## Starting design

The target is a thioredoxin from Bacteroidales: MKKMVCLLSVCLALAACGMQGRSEKEIQTSDKVVVENSEVTAKDHVEVLYFHGKQRCATCIAIENNTLAVMKENLSEQAKKGEVVFKVIDISKKENEKIAEKYEVTWSSLFVVRYKNGQETAENMTQFAFGNARKSPEVFKEGLVKTVNDMLK

The starting design is a minibinder of 94 residues: GEEDFSIEELEDVLENGSPFQAIETLMGLPGVGILEVRPTKDNEYYASLSYRHNGREYVESATRPAKRKEDAEYVVDEASKKLLEKVIEVRKAQ

Predicted structure:
Amino acid sequence: MKKMVCLLSVCLALAACGMQGRSEKEIQTSDKVVVENSEVTAKDHVEVLYFHGKQRCATCIAIENNTLAVMKENLSEQAKKGEVVFKVIDISKKENEKIAEKYEVTWSSLFVVRYKNGQETAENMTQFAFGNARKSPEVFKEGLVKTVNDMLK
Amino acid sequence: GEEDFSIEELEDVLENGSPFQAIETLMGLPGVGILEVRPTKDNEYYASLSYRHNGREYVESATRPAKRKEDAEYVVDEASKKLLEKVIEVRKAQ
């Protein structure tokens, strides 16, 4: 089922592994060079980025609240050490245009981003978040924790 | 599943629902996912959503001129209403 959804995402531009794969493909391509000029050479860490628009539906609110719960309950030690940071970004505000553009965000989106050795790797978790955060919050929390911990390795 | 909403309740959301009620209702159903929400080359926003039921997948999409950033939210609402119509159609055909 998961692999068929990947194939059904209609990645006609070279039959990529799916719609999420398309986004991941674009993130993996040459845009990494631009990030080098704009980024602080901070210590390795993971950022959980929740982008939201002006409209706040119940699922959008659940994503934010359950991500905050994960930060406080499951990742508290990592957060205290500065290894993972949660950022809430309102894309309707002018000051957030550049970061929204960087991740090609047009609507409510959840990303987990690893910064390691000056390199950035991003996982787009938007569909996972919308499918689970409200109706299956434990599945959402478990998947988010796993993704963050995998990136911290 | 189906016990979360009756066909009559789904029809009510489609006909009389508040803005964005369609997407919130759909996210409460098993098998629904958001495939894409992105800008296009033609200064539009595009959204597509899917409903997987009994081994079949149904996809609906919408486009909308990108006059304001909020149009990305509205194109999701439009695609959601189309998918909700499909869900109702599929359930009635069973």

All structures and outcomes here are computed, not measured, with each effect judged by comparing predicted interfaces.

Binder residues Ile34 and Val37 (strand 1) and Val76 (helix 3) gather around target Trp107, while binder Val37, Pro39 and Tyr45 meet target Thr106. From the binder's helix 3, Lys69 and Glu70 form salt bridges with target Glu97 and Lys54, respectively, and binder Glu73 hydrogen-bonds to the backbone of target Lys54 and Gln55. Binder Phe20 rests on target Gln55, and binder Met27 on target Phe130.

Each round mutates the parent sequence, meaning the best binder so far.

## Round 1: Glu70Trp

Entry for Glu70Trp. Predicted outcome: essentially no change in affinity. Tryptophan still lies against target Lys54 but cannot form the salt bridge. The binder shifts: its Glu9 pairs with target Lys135, while its Val37 loses contacts with target Thr106 and Trp107. Gains and losses may cancel, and the parent sequence stays.

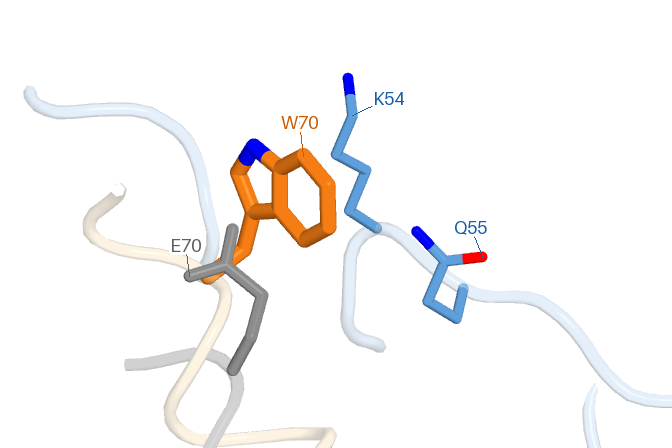
Binder Glu70Trp, with the old side chain in gray, the new one in orange, and target Lys54 and Gln55 in blue. Dashes in these pictures mark polar contacts in a single prediction; the description keeps to bonds found in a majority of the models.

## Round 2: Glu24Asp, Glu73Arg

Predicted binding to the target after Glu24Asp and Glu73Arg: reduced. Binder Glu24, in helix 2, only grazes the target, whereas binder Glu73 accepts backbone hydrogen bonds, which an arginine side chain cannot do. The variant has no reliable placement, so the cause is unresolved. Neither mutation is kept.

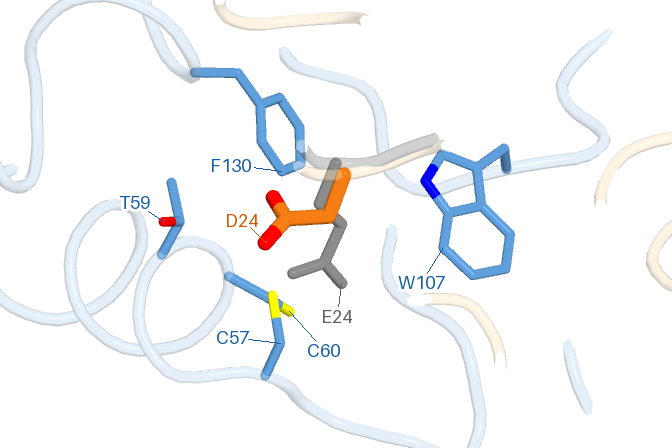
Glu24Asp with target Cys57, Thr59 and Trp107, the old binder overlaid on the new pose.

## Round 3: Gly28Glu, Glu73Asp, Val75Ala

With Gly28Glu, Glu73Asp and Val75Ala, modelled binding weakens. The mutations add charge to helix 2 near target Lys135, shorten the acid that reaches the target backbone, and trim a helix 3 residue with no stable contact. The resulting pose is too uncertain to separate these effects, and all three are dropped.

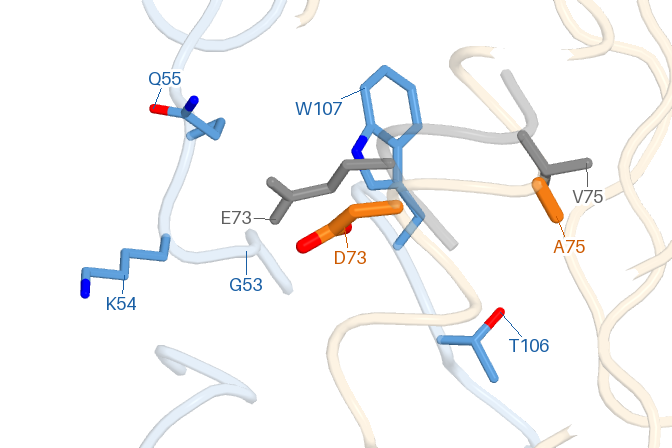
Glu73Asp and Val75Ala with target Lys54, Gln55 and Trp107.

## Round 4: Glu57Ile

Entry for Glu57Ile. Predicted outcome: about the same affinity. Neither side chain engages the target consistently from this strand 3 position, which probably explains the tolerance. Elsewhere, binder Glu24 settles against target Ala58. The parent sequence is retained.

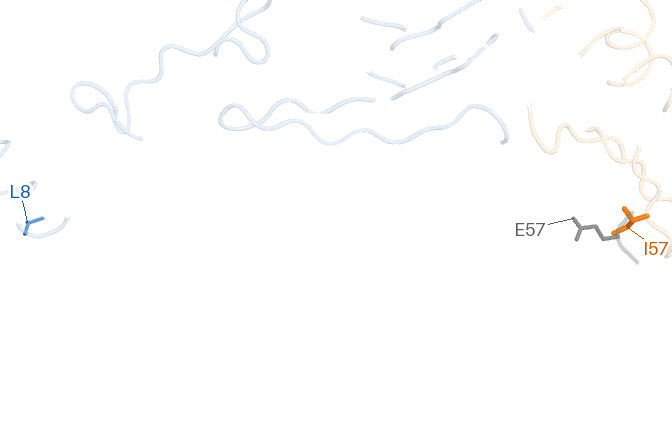
Glu57Ile with target Leu8.

## Round 5: Val76Asp

Computed binding after Val76Asp: reduced. Binder Val76 offers a nonpolar surface to the ring of target Trp107. The aspartate variant cannot be placed with confidence, but burying a carboxylate there would likely cost hydration with little in return. Valine stays.

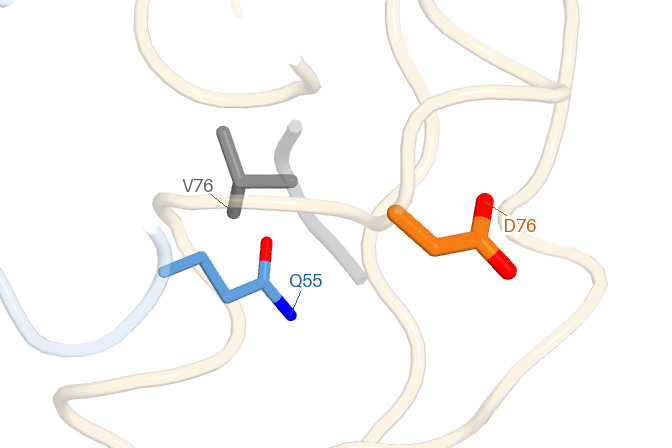
Val76Asp with target Gln55, the old binder overlaid on the new pose.

## Round 6: Arg52Ile, Glu57Phe, Glu70Met

With Arg52Ile, Glu57Phe and Glu70Met, predicted binding weakens. Binder positions 52 and 57, on strands 2 and 3, have no lasting target contact in the parent sequence. Glu70Met removes the charge paired with target Lys54, but round 1 tolerates that loss. The contacts do not explain this result, the new pose is uncertain, and the set is discarded.

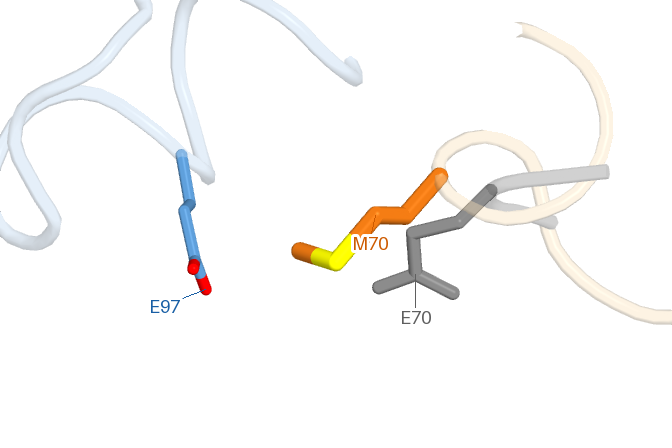
Glu70Met with target Glu97, the old binder overlaid on the new pose.

## Round 7: Met27Asp

Entry for Met27Asp. Predicted outcome: loss of affinity. The flexible, nonpolar methionine in helix 2 lies against target Phe130. A short, charged side chain is presumably a poor partner for that ring, although no dependable pose is available to show it. Methionine stays.

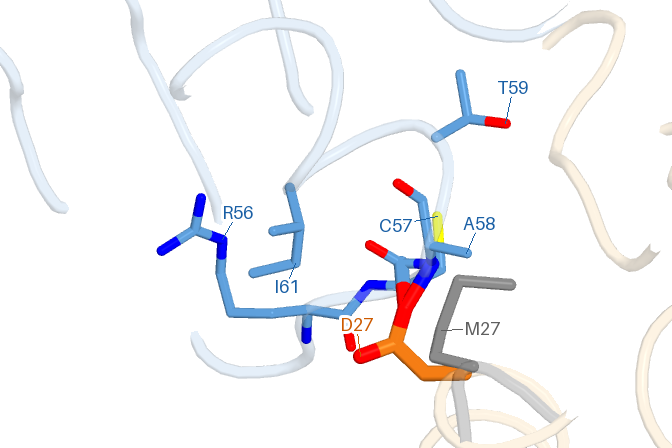
Met27Asp with target Cys57, Ala58 and Thr59, the old binder overlaid on the new pose.

## Round 8: Glu24Trp

Expected binding after Glu24Trp: reduced. Binder Glu24 lightly brushes target Cys57, Ala58 and Arg134. An indole may be too bulky for that space, though the variant's placement is unresolved. The mutation is not kept.

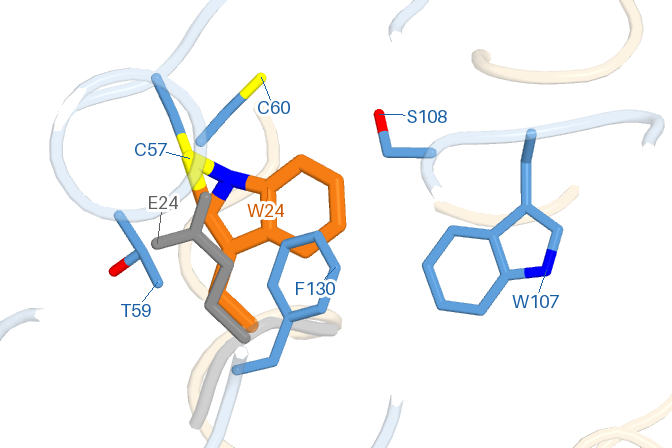
Glu24Trp with target Cys57, Trp107 and Phe130, the old binder overlaid on the new pose.

## Round 9: Glu24Asp, Arg38Lys

With Glu24Asp and Arg38Lys, predicted binding improves. Binder Asp24 nestles against target Cys57 and Ala58, hydrogen-bonding to the backbone of Ala58 and Thr59 and to the Thr59 side chain. Its own backbone bonds to target Arg134. Binder position 38, on strand 1, only skims target Thr106 with either residue.

The shorter acid therefore seems the likelier contributor, though it is not tested alone. The gain comes despite the loss of the salt bridge from binder Lys69 to target Glu97, and it casts suspicion on Glu73Arg in round 2. Glu24Asp and Arg38Lys both enter the parent sequence.

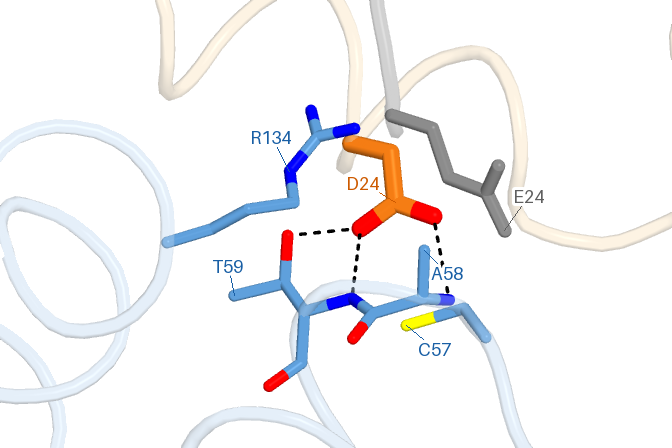
Glu24Asp with target Cys57, Ala58, Thr59 and Arg134.

## Round 10: Glu3Tyr, Asp24Tyr, Val37Thr

Entry for Glu3Tyr, Asp24Tyr and Val37Thr. Predicted outcome: a large loss of affinity. The binder gives up a loop acid beside target Lys135, trades its compact hydrogen-bonding aspartate for a ring, and adds a hydroxyl where valine meets target Thr106 and Trp107. No trustworthy pose emerges. Bulk at binder position 24 is a plausible cause, as in round 8, but any of the three could contribute. None is kept.

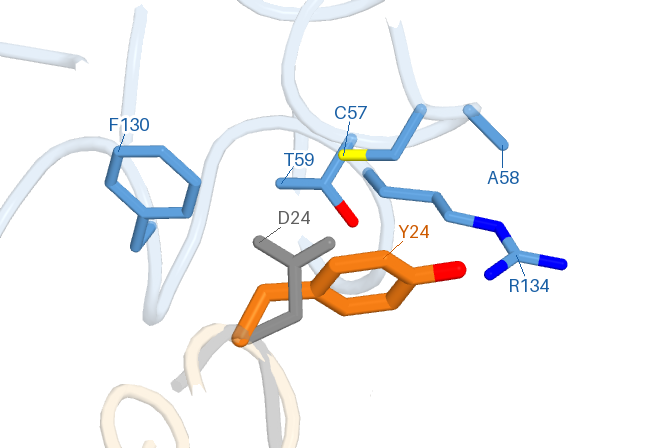
Asp24Tyr with target Cys57, Ala58, Thr59 and Arg134, the old binder overlaid on the new pose.

## Round 11: Pro39Gln, Lys69Tyr, Glu73Lys

Modelled binding after Pro39Gln, Lys69Tyr and Glu73Lys: sharply reduced. Binder Pro39 and Lys69 make only glancing contacts in the parent sequence, whereas binder Glu73 bonds to the backbone of target Lys54 and Gln55. As in round 2, a positive charge may suit this site poorly, but the pose is uncertain and the mutation is not isolated. The parent sequence stands.

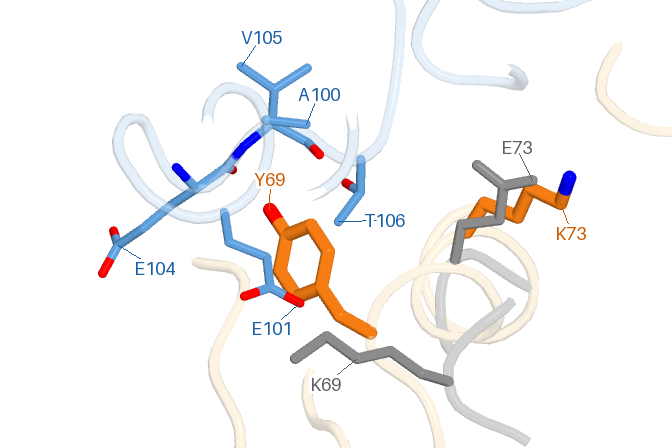
Lys69Tyr and Glu73Lys with target Glu101, Glu104 and Thr106, the old binder overlaid on the new pose.

## Round 12: Gly28Leu

With Gly28Leu, computed binding improves. Glycine in helix 2 scarcely reaches target Lys135, while leucine lies against target Arg134, plausibly using the nonpolar stretch of the arginine side chain. The backbone of binder Leu35 also gains a hydrogen bond to target Gln127. The mutation is carried forward.

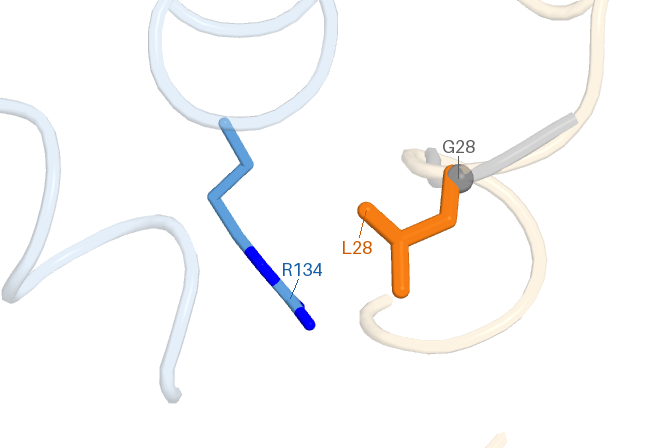
Gly28Leu with target Arg134, the old binder overlaid on the new pose.

## Round 13: Arg56Met

Entry for Arg56Met. Predicted outcome: loss of affinity. This binder position on strand 3 has no persistent target contact before or after, so the effect is probably indirect. Binder Tyr74 gains contact with target Gln55, but binder Glu73 loses its packing against target Gly53 and Trp107, as does binder Pro39 against target Thr106. Arginine stays.

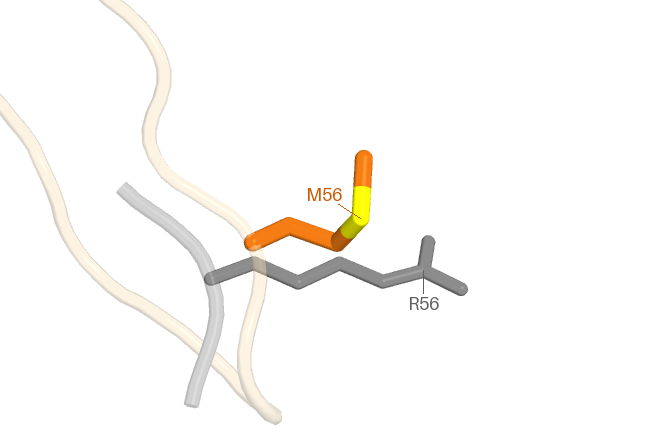
Arg56Met, with no target residue near enough to draw.

## Round 14: Glu73Met

Predicted binding after Glu73Met: greatly improved. Methionine gives up the hydrogen bonds to the backbone of target Lys54 and Gln55, keeps contact with target Gln55 and Trp107, and reaches target Cys57. It may simply fit this partly nonpolar site better than glutamate does. Binder Ile23 also meets target Cys57, and binder Gly1 bonds backbone to backbone with target Arg134. The mutation joins the parent sequence.

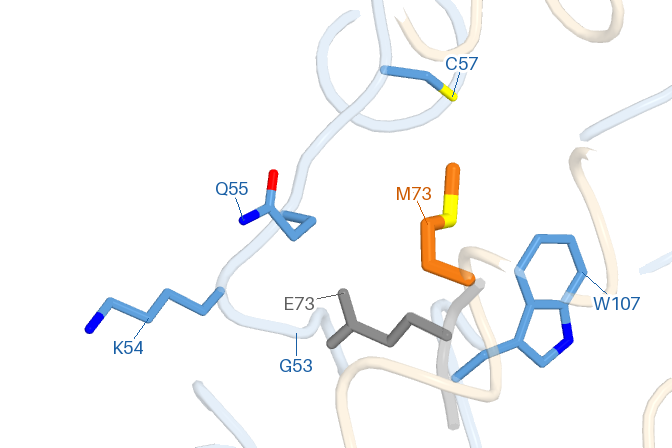
Glu73Met with target Gly53, Lys54, Gln55, Cys57 and Trp107.

## Round 15: Leu28Tyr, Val32Asp

With Leu28Tyr and Val32Asp, modelled binding weakens markedly. Tyrosine contacts both Arg134 and Lys135 of the target, while the strand 1 aspartate loses valine's faint contact with that lysine. Binder Gly1 and Glu2 lose their backbone hydrogen bonds to the same target loop, and binder Met27 leaves target Thr59. These losses may outweigh the new contacts, with either mutation responsible. Both are dropped.

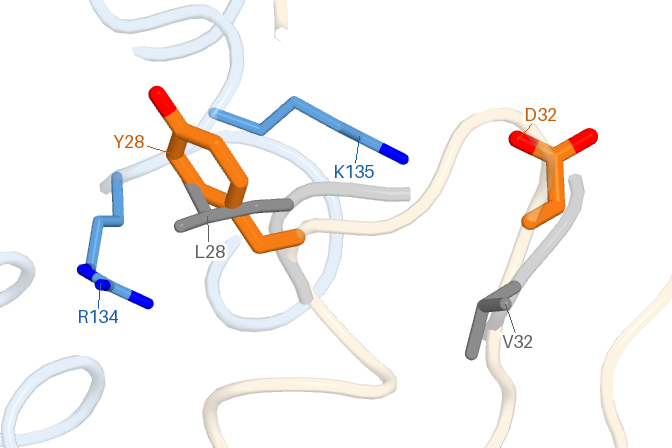
Leu28Tyr and Val32Asp with target Arg134 and Lys135.

## Round 16: Pro19Phe, Ile34Leu, Met73Asp

Entry for Pro19Phe, Ile34Leu and Met73Asp. Predicted outcome: gain of affinity. In a binder loop, Phe19 reaches target Gln55 where proline has no regular contact, and neighbouring binder Phe20 spreads onto target Arg56, Cys57 and Trp107. Binder Leu34 preserves the packing against target Trp107 and Phe130 but lacks the backbone bond to target Gln127.

Binder Asp73 stays against target Gln55 and exchanges methionine's other packing for a hydrogen bond to target Trp107, presumably at the indole NH. Aspartate also occupies this position in the weaker round 3 variant, so context may matter, and no single mutation earns the credit. All three are carried forward.

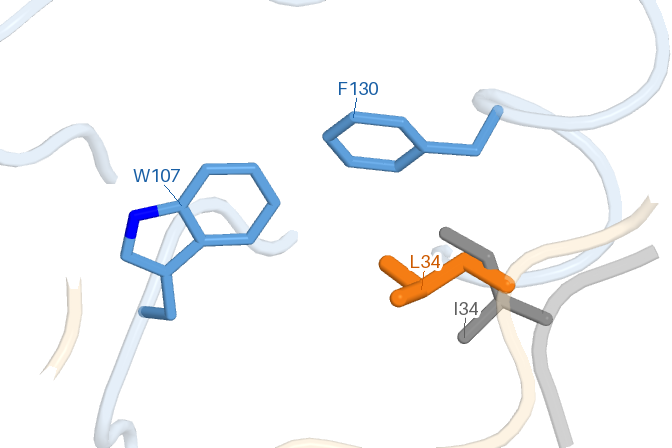
Ile34Leu with target Trp107 and Phe130.

## Round 17: Phe20Val, Leu28Gln

Expected binding after Phe20Val and Leu28Gln: reduced. Phenylalanine spans target Gln55, Arg56, Cys57 and Trp107, whereas valine reaches only Cys57. Binder Gln28 adds a hydrogen bond to target Arg134, but the backbone of binder Asp24 loses one. The missing aromatic surface is a reasonable, unproven explanation. Neither mutation is kept.

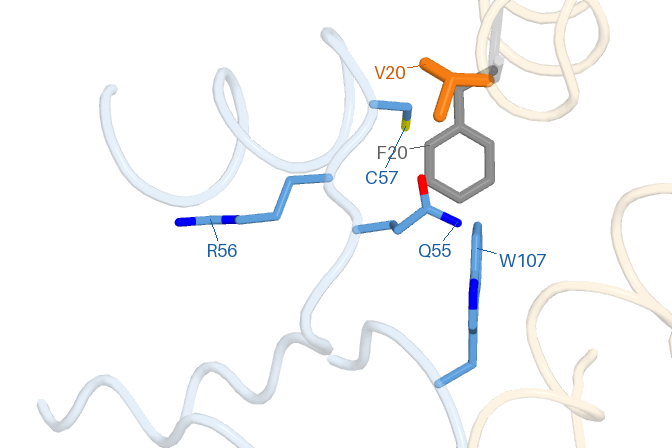
Phe20Val with target Gln55, Arg56, Cys57 and Trp107.

## Round 18: Leu28Asp, Val76Glu

With Leu28Asp and Val76Glu, predicted binding weakens severely. Acids replace the nonpolar side chains that meet target Arg134 and Trp107, and the binder can no longer be positioned reliably. The result echoes round 5 and suggests that any attraction to the arginine cannot repay the lost packing. The parent sequence is unchanged.

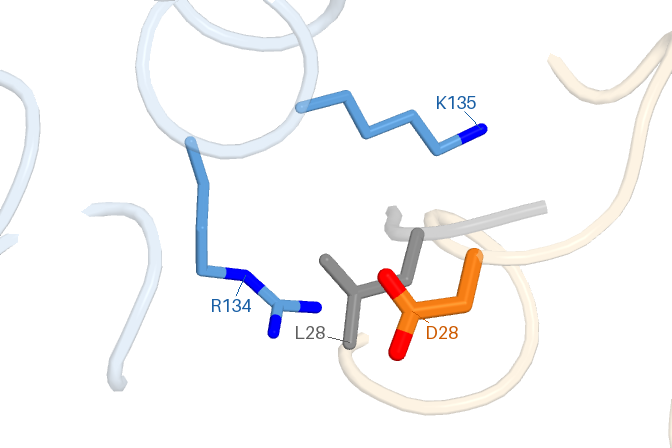
Leu28Asp with target Arg134 and Lys135.

## Best design

The round 16 variant ranks highest, with predicted binding far better than that of the starting design. It carries Pro19Phe, Glu24Asp, Gly28Leu, Ile34Leu, Arg38Lys and Glu73Asp, and its interface is modelled with confidence.

Its sequence: GEEDFSIEELEDVLENGSFFQAIDTLMLLPGVGLLEVKPTKDNEYYASLSYRHNGREYVESATRPAKRKEDADYVVDEASKKLLEKVIEVRKAQ

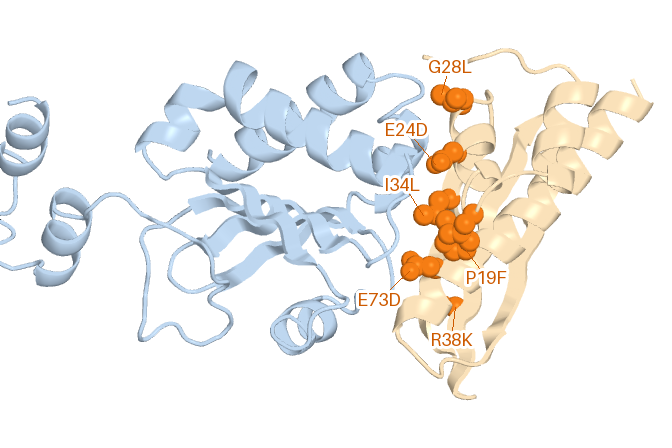
The whole final complex, with the target in pale blue, the binder in pale orange, and side chains that differ from the start as orange spheres.

## What the target wants

The predictions favor nonpolar cover for target Trp107 and Phe130. Binder Phe20, Ile23, Leu34, Val37 and Val76 surround the tryptophan, and binder Met27 and Leu34 meet the phenylalanine. The best design also sets aromatic rings at binder positions 19 and 20 against target Gln55.

In the binder's helix 2, they favor a short acid at position 24, beside target Cys57 and Ala58, and leucine at 28, against target Arg134. At binder position 73, methionine is far better than glutamate in predicted binding, while aspartate serves alongside binder Phe19 and Leu34. Hydrogen bonds from the binder's backbone to target Gln127, Arg134 and Lys135 accompany these side-chain contacts.

Single mutations argue against aspartate at binder positions 27 and 76, tryptophan at 24, and methionine at 56, even though that position has no stable target contact. With less certainty, because these mutations come in groups, the predictions also disfavor a positive charge at binder position 73, a small side chain at 20, and polar or aromatic replacements for binder Leu28.